Substitutions in a minibinder against an anti-sigma factor antagonist

The binder covered a mostly helical surface of its target, an anti-sigma factor antagonist from Pseudomonadota. The target's helices presented a mix of hydrophobic and polar side chains, and nearby loops added a tyrosine, an arginine and several acidic residues. All structures and binding effects described here were predicted by computation, and none was measured.

Target sequence: MTEDFIHFDKNDELCIIYVSGEVDLSNSAEVRKTILSALKTTPEVVVNLAHVEYIDSSGIAAMVEGLQFANSHGKTFGLSKPSKQVRSILELARLDQVFRID

Starting binder, 85 residues: SYEFEKKLRGMLKPYIDKLDKVLAAIVKEQKSKNTDNKKLQKLLSQHAELMKKIFDTFDKEFKKRLHGKKVIRREKLKFFKKLKQ

Folding the sequences together gives this model.
């Protein structure tokens, strides 16, 4: 049925985390841990949201924790390619003004 | 419906007003040459708490009217788009 919910591709300078499906309480801890682990080893991390269909407040919190870590450790953290639906959630959260979103 | 949307907007207004204030403070700290990281972390935590309250309010009110995760998600997304106005 489903492919990997989350995976990443990285080198020494950039880690791109790919998330797919729905982000909610059942899996947001995994998203949070993957983001923080990537930020500990890579100066720039981007979460690719192209295959994310929905994100709730727990997924929002995971991304905010990533931003908190990046800001306090001199790292760069951003999001890319949100769908129209997910972009509406990000804009409701005012995160379009806080994150770099490509 | 109009009455449901009006009720929900009223319930969310205090959280959204606070969210806008917290956002303004976050943006100000991010643009500062002397960013206070502890203040920024506190503001981002407040943002996360407000988002949880907003989503919990949505879930509570939509669950009174609708059944099924997919149906509720679809109707919430329609409402989110209207909140942007």
């Amino acid at each position: 049925m489903t492919e990997d919910f989350i995976h990443f591709d990285k080198n020494d300078e950039l880690c791109i985390i790919y998330v797919s499906g729905e982000v909610d309480l059942s899996n947001s801890a995994e998203v949070r841990k993957t983001i923080l682990s990537a930020l500990k080893t890579t100066p720039e991390v981007v979460v690719n949201l192209a295959h994310v269909e929905y994100i709730d407040s727990s997924g929002i919190a995971a991304m905010v924790e990533g931003l908190q870590f990046a800001n306090s450790h001199g790292k760069t953290f951003g999001l890319s390619k949100p769908s129209k639906q997910v972009r509406s959630i990000l804009e409701l959260a005012r995160l379009d003004q806080v994150f770099r979103i490509d | 419906s109009y009455e449901f949307e009006k009720k929900l907007r009223g319930m969310l207004k205090p959280y959204i007003d606070k969210l806008d204030k917290v956002l303004a403070a976050i943006v100000k700290e991010q643009k500062s040459k002397n960013t206070d990281n502890k203040k920024l972390q506190k503001l981002l935590s407040q943002h996360a708490e407000l988002m949880k309250k907003i989503f919990d309010t949505f879930d509570k009110e939509f669950k009174k009217r609708l059944h099924g995760k997919k149906v509720i998600r679809r109707e919430k997304l329609k409402f989110f788009k209207k909140l942007k106005q």

In the starting model, the binder's first helix lay against target Ala93, Arg94 and Val98. Its second helix ran along the target from Asp56 to Asn71 and also reached Leu92, Ala93 and Leu95. Its third helix met target loop residues Glu22, Asp24 and Tyr54, along with the helical stretch from Gln85 to Leu92. Each trial made one substitution in the best design so far and was compared with that design.

Trial 1. After K84N, the binder was predicted to hold the target more tightly than the starting design did. Binder Lys84, at the end of the third helix, had formed a salt bridge with target Glu91. Asn84 rested against Glu91 and hydrogen-bonded to the backbone of target Ser88 and Leu92. A short amide able to engage the backbone seemed to suit this site better than a long, flexible cation. K84N was carried forward.

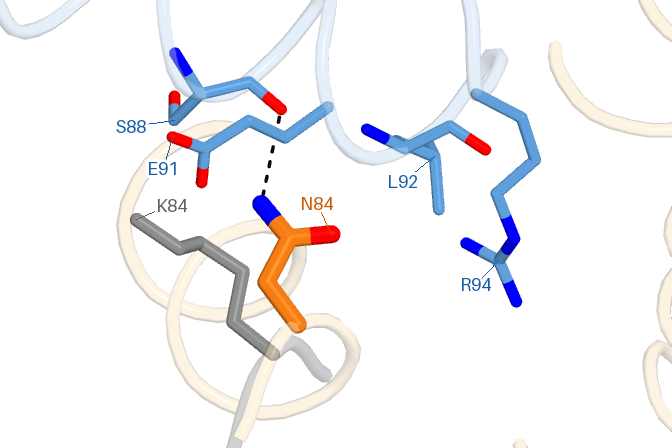
K84N with target Ser88, Glu91, Leu92 and Arg94, showing the old side chain in gray, the new one in orange and target residues in blue. The close-ups each come from a single predicted structure, whose polar contacts are dashed; some don't hold up in repeat predictions, and the text doesn't count them.

Trial 2. F55Q yielded a binder predicted to grip the target less firmly than the best design so far. Binder Phe55, on the second helix, had lain against target Asp56 and Ser57. Glutamine kept those contacts and added hydrogen bonds to the side chain and backbone of Ser57, but binder Met51 lost contact with target Ile60. The new polar bonds apparently did not make up for poorer hydrophobic packing. Phe55 was kept.

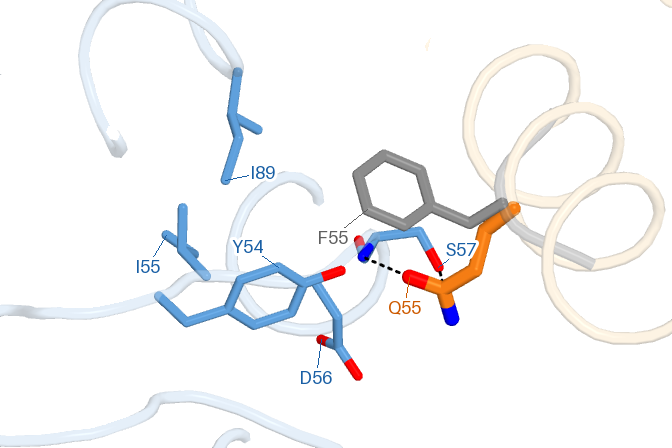
F55Q with target Tyr54, Ile55, Asp56, Ser57 and Ile89.

Trial 3. The L44Q variant showed essentially unchanged predicted binding. On the binder's second helix, glutamine touched target Val64 and Gln68 as leucine had. Binder Gln41 and Ser45 lost their hydrogen bonds to target Gln68, and binder Ile26 parted from target Val98, while binder Lys76 settled against target Tyr54. The contacts did not explain why those losses cost so little. Leu44 stayed.

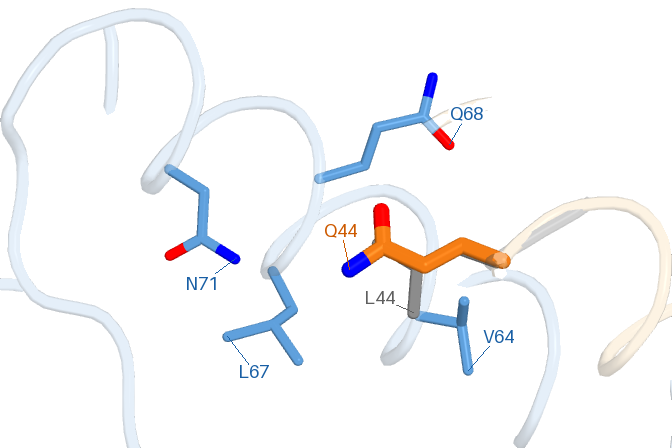
L44Q beside target Val64, Leu67, Gln68 and Asn71.

Trial 4. The F58M change was computed to be neutral for binding. Binder Phe58, on the second helix, had only grazed target Leu92, and methionine found no lasting contact. Binder Asn84 also lost its contact with target Glu91 and its bond to the backbone of Leu92. The ring appeared to contribute little in this design, but replacing it offered no gain, so Phe58 remained.

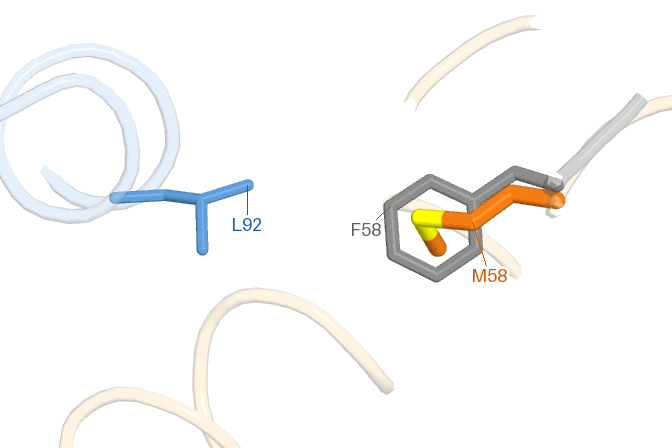
F58M near target Leu92.

Trial 5. In the model, L23E left the binder holding the target less tightly. Binder Leu23, on the first helix, had leaned against target Arg94 and Gln97. Glutamate kept only the Arg94 contact and brought its negative charge close to target Asp96, making repulsion a likely cause. Elsewhere, binder Phe58 gained contact with target Leu92, and binder Met51 lost target Ile60. The substitution was dropped.

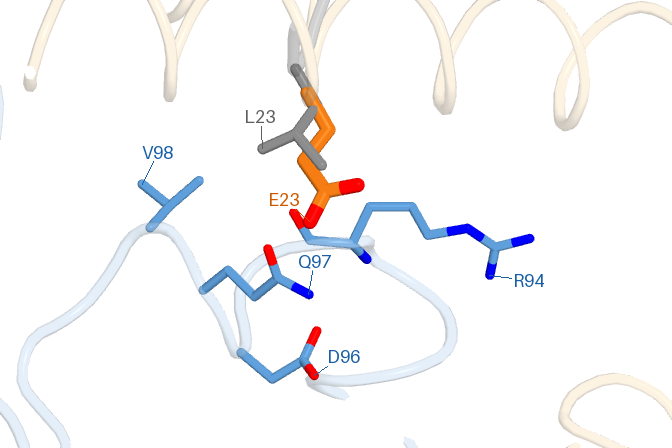
L23E with target Arg94, Asp96, Gln97 and Val98.

Trial 6. After Q41N, the binder was predicted to hold the target more tightly than the best design so far. Binder Gln41, on the second helix, had bonded to target Gln68 only through its own backbone. Asn41 kept that hydrogen bond, nestled against Gln68, and bonded to the Gln68 backbone and to target Asn71 and Ser72. Binder Asn37 took over from Leu40 against target Asn71, also bonding to its backbone, and binder Phe55 reached target Ile60. The shorter polar side chain seemed to fit this polar patch more closely. Q41N was carried forward.

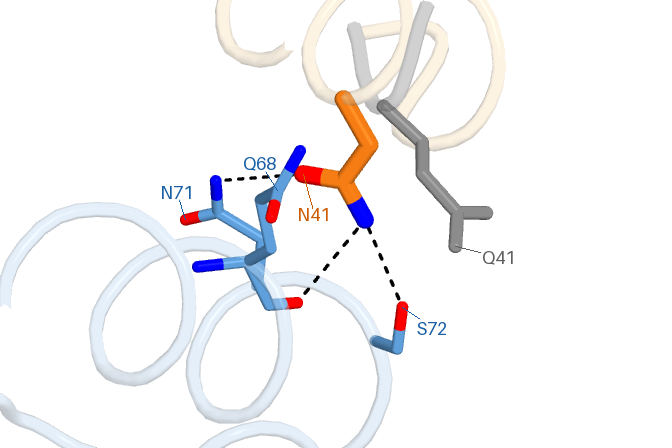
Q41N beside target Gln68, Asn71 and Ser72.

Trial 7. S45D yielded a binder expected to grip the target about as firmly as the best design so far. Binder Ser45, on the second helix, had hydrogen-bonded to target Gln68, and aspartate did the same. A glutamine amide can donate a hydrogen bond to either a hydroxyl or a carboxylate, which may have made the two interchangeable. Ser45 was kept.

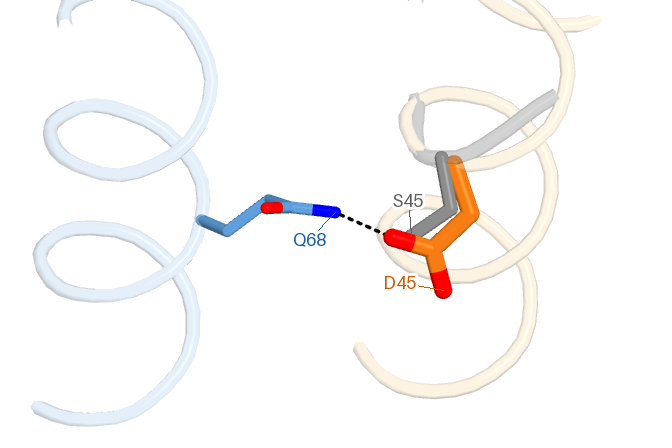
S45D next to target Gln68.

Trial 8. The R73E variant showed about the same computed binding. Binder Arg73, on the third helix, had formed a salt bridge with target Glu22 and lain against target Tyr54. Glutamate still touched Tyr54 but placed a like charge near Glu22. Binder Lys70 formed a new salt bridge with Glu22, which plausibly offset the charge reversal. Arg73 stayed.

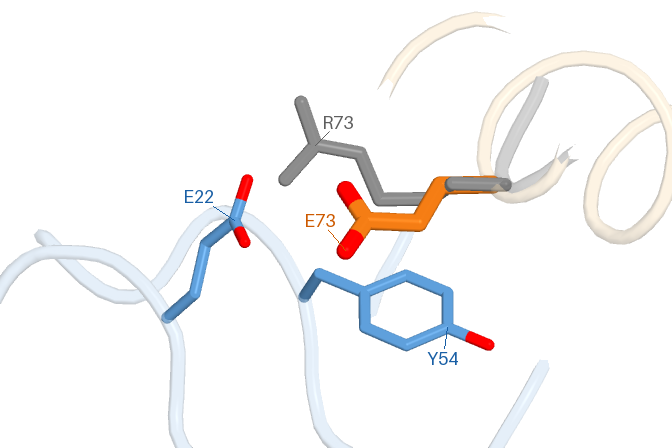
R73E with target Glu22 and Tyr54.

Trial 9. The N41L change was predicted to hurt binding. Leucine still touched target Gln68 but made none of binder Asn41's hydrogen bonds to target Gln68, Asn71 and Ser72. Binder Asn37 also let go of target Asn71, and binder Gln30 lost its bond to the backbone of target Val98. Leucine is similar to asparagine in shape, so the result suggested that this second-helix position needed polarity. Asn41 was retained.

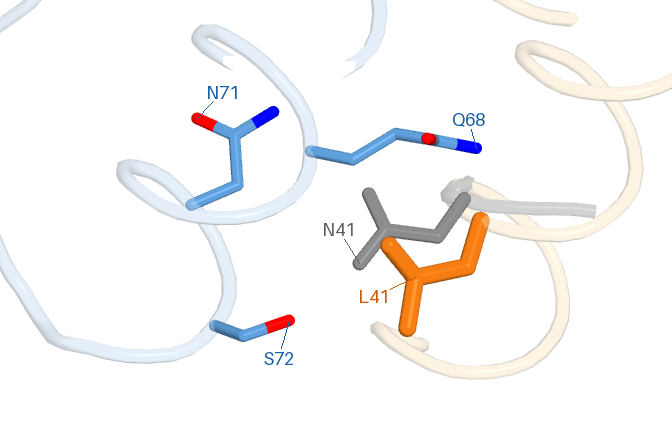
N41L beside target Gln68, Asn71 and Ser72.

Trial 10. By prediction, F80I left the binder holding the target more tightly. Binder Phe80, on the third helix, had sat against target Ile89 and Leu92. Isoleucine touched both and also reached target Ser88, although binder Asn84 lost its bond to the backbone of Leu92. A compact, branched side chain may have fitted the face of this target helix better than a flat ring. F80I was carried forward.

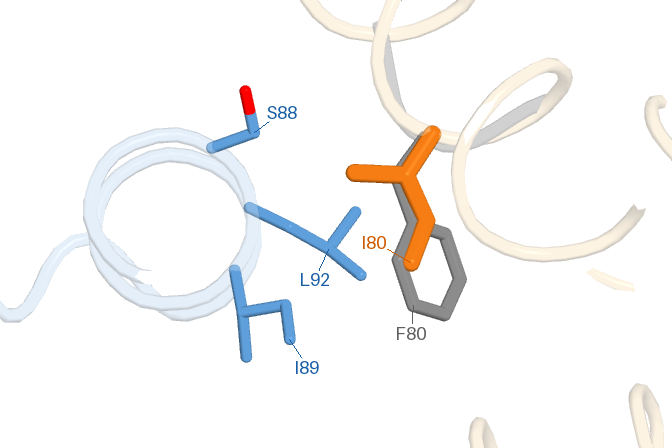
F80I with target Ser88, Ile89 and Leu92.

Trial 11. After L40Y, the modelled binder held the target about as tightly as the best design so far. Binder Leu40, on the second helix, had only brushed target Asn71, whereas tyrosine lay against it. Covering more of a polar side chain presumably offered little hydrophobic benefit. Leu40 remained.

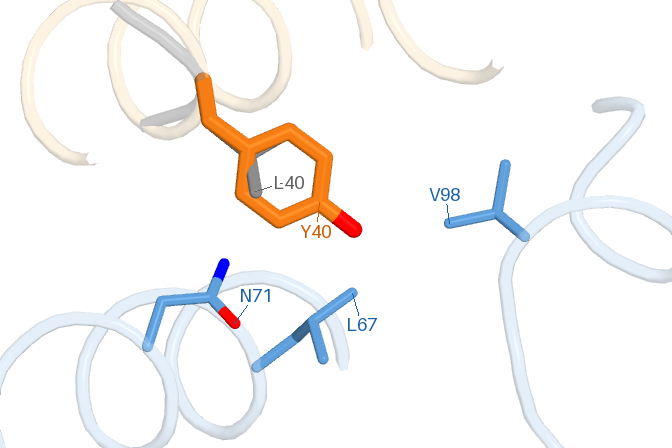
L40Y near target Leu67, Asn71 and Val98.

Trial 12. L19M yielded a binder predicted to grip the target just as firmly. On the binder's first helix, methionine contacted target Ala93 and Arg94 as leucine had. Binder Phe55 gained contact with target Leu92, while binder Leu44 lost target Val64. The two similarly sized hydrophobic side chains seemed to do the same job, and Leu19 was kept.

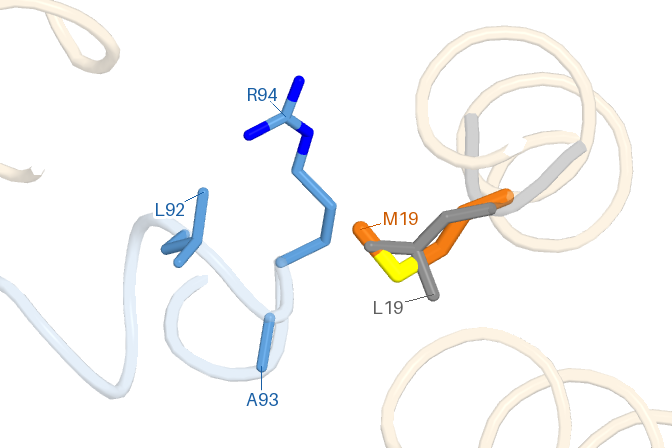
L19M with target Leu92, Ala93 and Arg94.

Trial 13. The L23V variant showed improved predicted binding. Valine preserved binder Leu23's contacts with target Arg94 and Gln97, and binder Val27, a turn further along the first helix, now reached Gln97 too. The smaller side chain may have let the helix settle against the target, without the charge that glutamate had brought near target Asp96. L23V was carried forward.

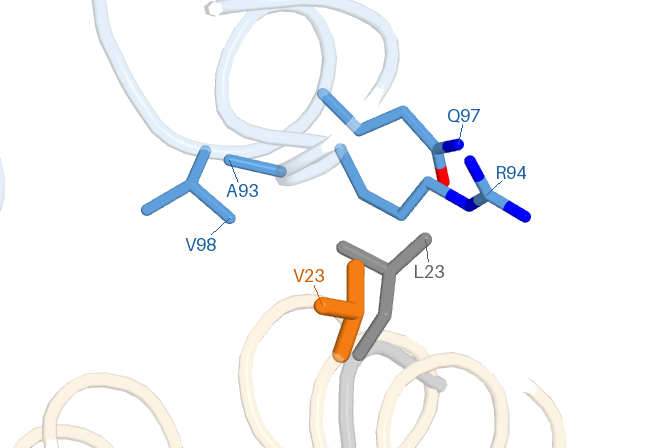
L23V beside target Ala93, Arg94, Gln97 and Val98.

Trial 14. The Q30R change was neutral for computed binding. Binder Gln30, on the first helix, had hydrogen-bonded to the backbone of target Val98, and arginine preserved that bond. Either side chain can donate to a backbone carbonyl, and the added charge formed no salt bridge, which probably explained the even result. Gln30 stayed.

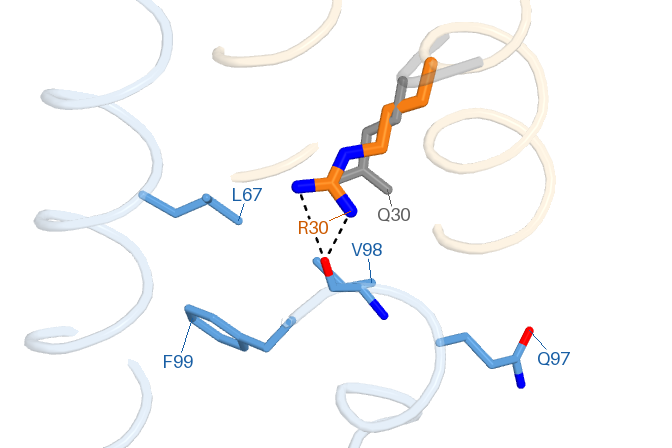
Q30R with target Leu67, Gln97, Val98 and Phe99.

Trial 15. In the model, N41D left the binder holding the target about as tightly. Like Asn41, binder Asp41 touched target Gln68 and hydrogen-bonded to it through both its own backbone and its side chain. It lacked the bonds to the Gln68 backbone and to target Asn71 and Ser72, so those appeared dispensable. Taken together, the variants at position 41 pointed to a short polar side chain engaging Gln68 as the useful feature. Asn41 was kept.

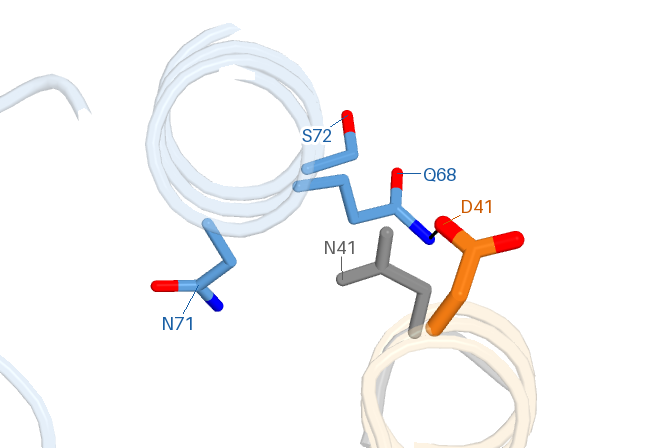
N41D beside target Gln68, Asn71 and Ser72.

Trial 16. After H47D, the binder was predicted to hold the target about as tightly as the best design so far. Binder His47, on the second helix, had bonded to the backbone of target Ala93 and touched target Leu95, and aspartate kept only the latter contact. Binder Ala48, Phe55 and Leu83 gained contacts with target Val64, Ile89 and Leu92, respectively, while binder Leu19, Val27 and Leu44 lost theirs with target Arg94, Gln97 and Val64. The gains and losses may have cancelled. His47 remained.

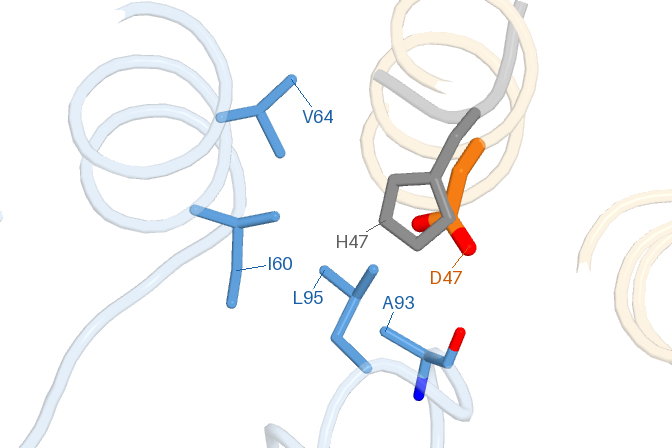
H47D with target Ile60, Val64, Ala93 and Leu95.

Trial 17. Q30Y yielded a binder computed to grip the target just as firmly. Tyrosine gave up binder Gln30's hydrogen bond to the backbone of target Val98 and bonded to target Asn71 instead. Together with the arginine variant, this suggested that the position accepted quite different side chains able to reach a polar partner. Gln30 was retained.

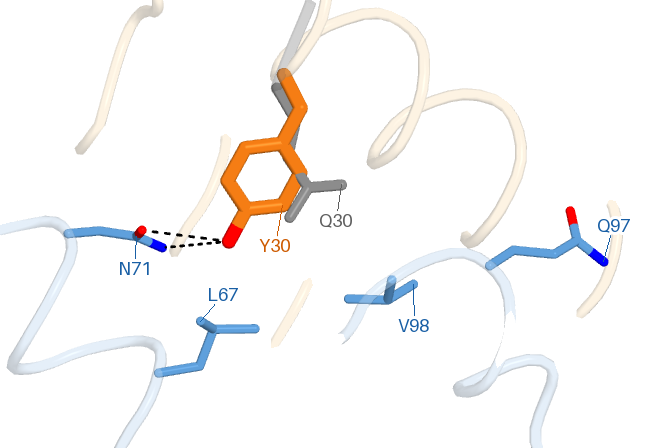
Q30Y near target Leu67, Asn71, Gln97 and Val98.

Trial 18. The D20Y variant showed essentially unchanged predicted binding. Binder Asp20, on the first helix, had formed a salt bridge with target Arg94. Tyrosine instead lay against Arg94 and hydrogen-bonded to the backbone of target Leu92. Binder Leu83 gained contact with Leu92, while binder Leu19, Val23 and Met51 lost target Arg94, Gln97 and Leu92, respectively. The new interactions seemed to be worth roughly as much as the old. Asp20 stayed.

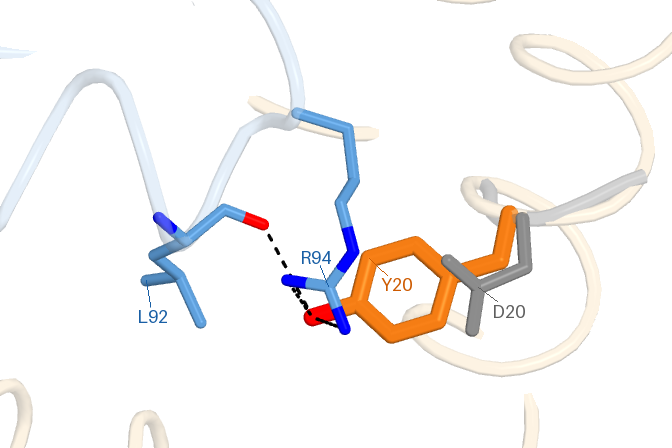
D20Y with target Leu92 and Arg94.

Trial 19. The F58Y change was predicted to hurt binding. In the best design so far, binder Phe58 rested against target Leu92, whereas tyrosine made no persistent contact with the target. Methionine had also lacked contact, without penalty, though in an earlier design where Phe58 only grazed Leu92. The lost contact alone therefore did not clearly explain the result. Phe58 was kept.

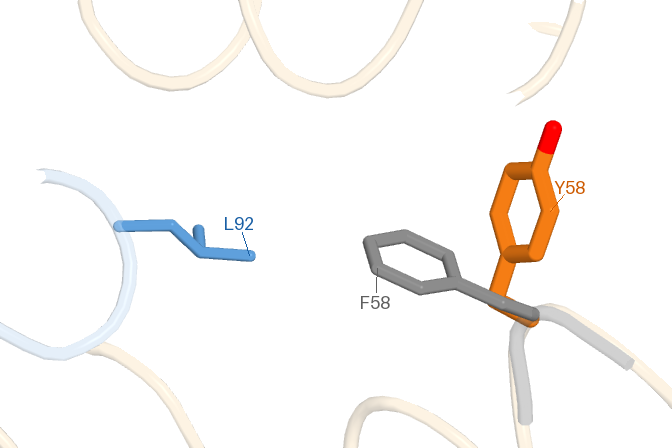
F58Y near target Leu92.

The best design overall came from trial 13 and carried L23V+Q41N+F80I+K84N. It was predicted to bind far better than the starting design, and its interface was modelled with confidence.

Final binder: SYEFEKKLRGMLKPYIDKLDKVVAAIVKEQKSKNTDNKKLNKLLSQHAELMKKIFDTFDKEFKKRLHGKKVIRREKLKFIKKLNQ

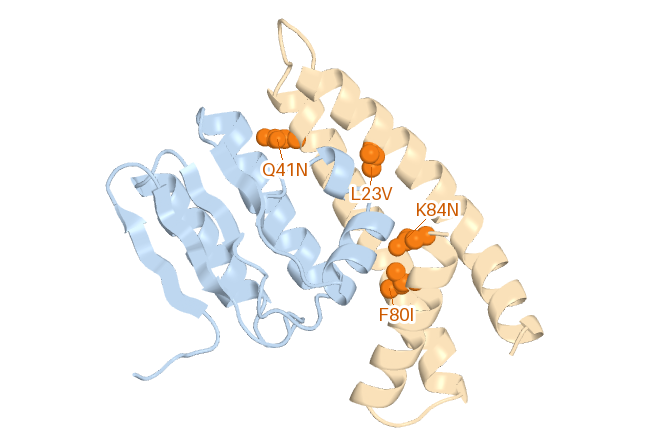
The whole final complex, with the target in pale blue, the binder in pale orange and the side chains that differ from the start as orange spheres.

The predictions favored a binder with hydrophobic side chains along its second helix. Binder Leu44, Met51 and Phe55 together covered target Ile60, Val64, Leu67, Leu92 and Ala93, with phenylalanine preferred to glutamine at position 55, although position 44 tolerated glutamine. At binder position 41, facing target Gln68, they favored a short polar residue, either asparagine or aspartate. On the other helices they favored compact, branched hydrophobic residues: valine at binder position 23 against target Arg94 and Gln97, and isoleucine at 80 against target Ser88 and Leu92. At binder position 84, an asparagine bonded to the target backbone was preferred to a salt-bridging lysine.

Binder positions 19, 20, 30, 40, 45, 47 and 73 accepted the alternatives tried without predicted gain or loss. The predictions argued against an acidic residue at binder position 23 near target Asp96, a nonpolar residue at 41, glutamine in place of the ring at 55, and tyrosine at 58.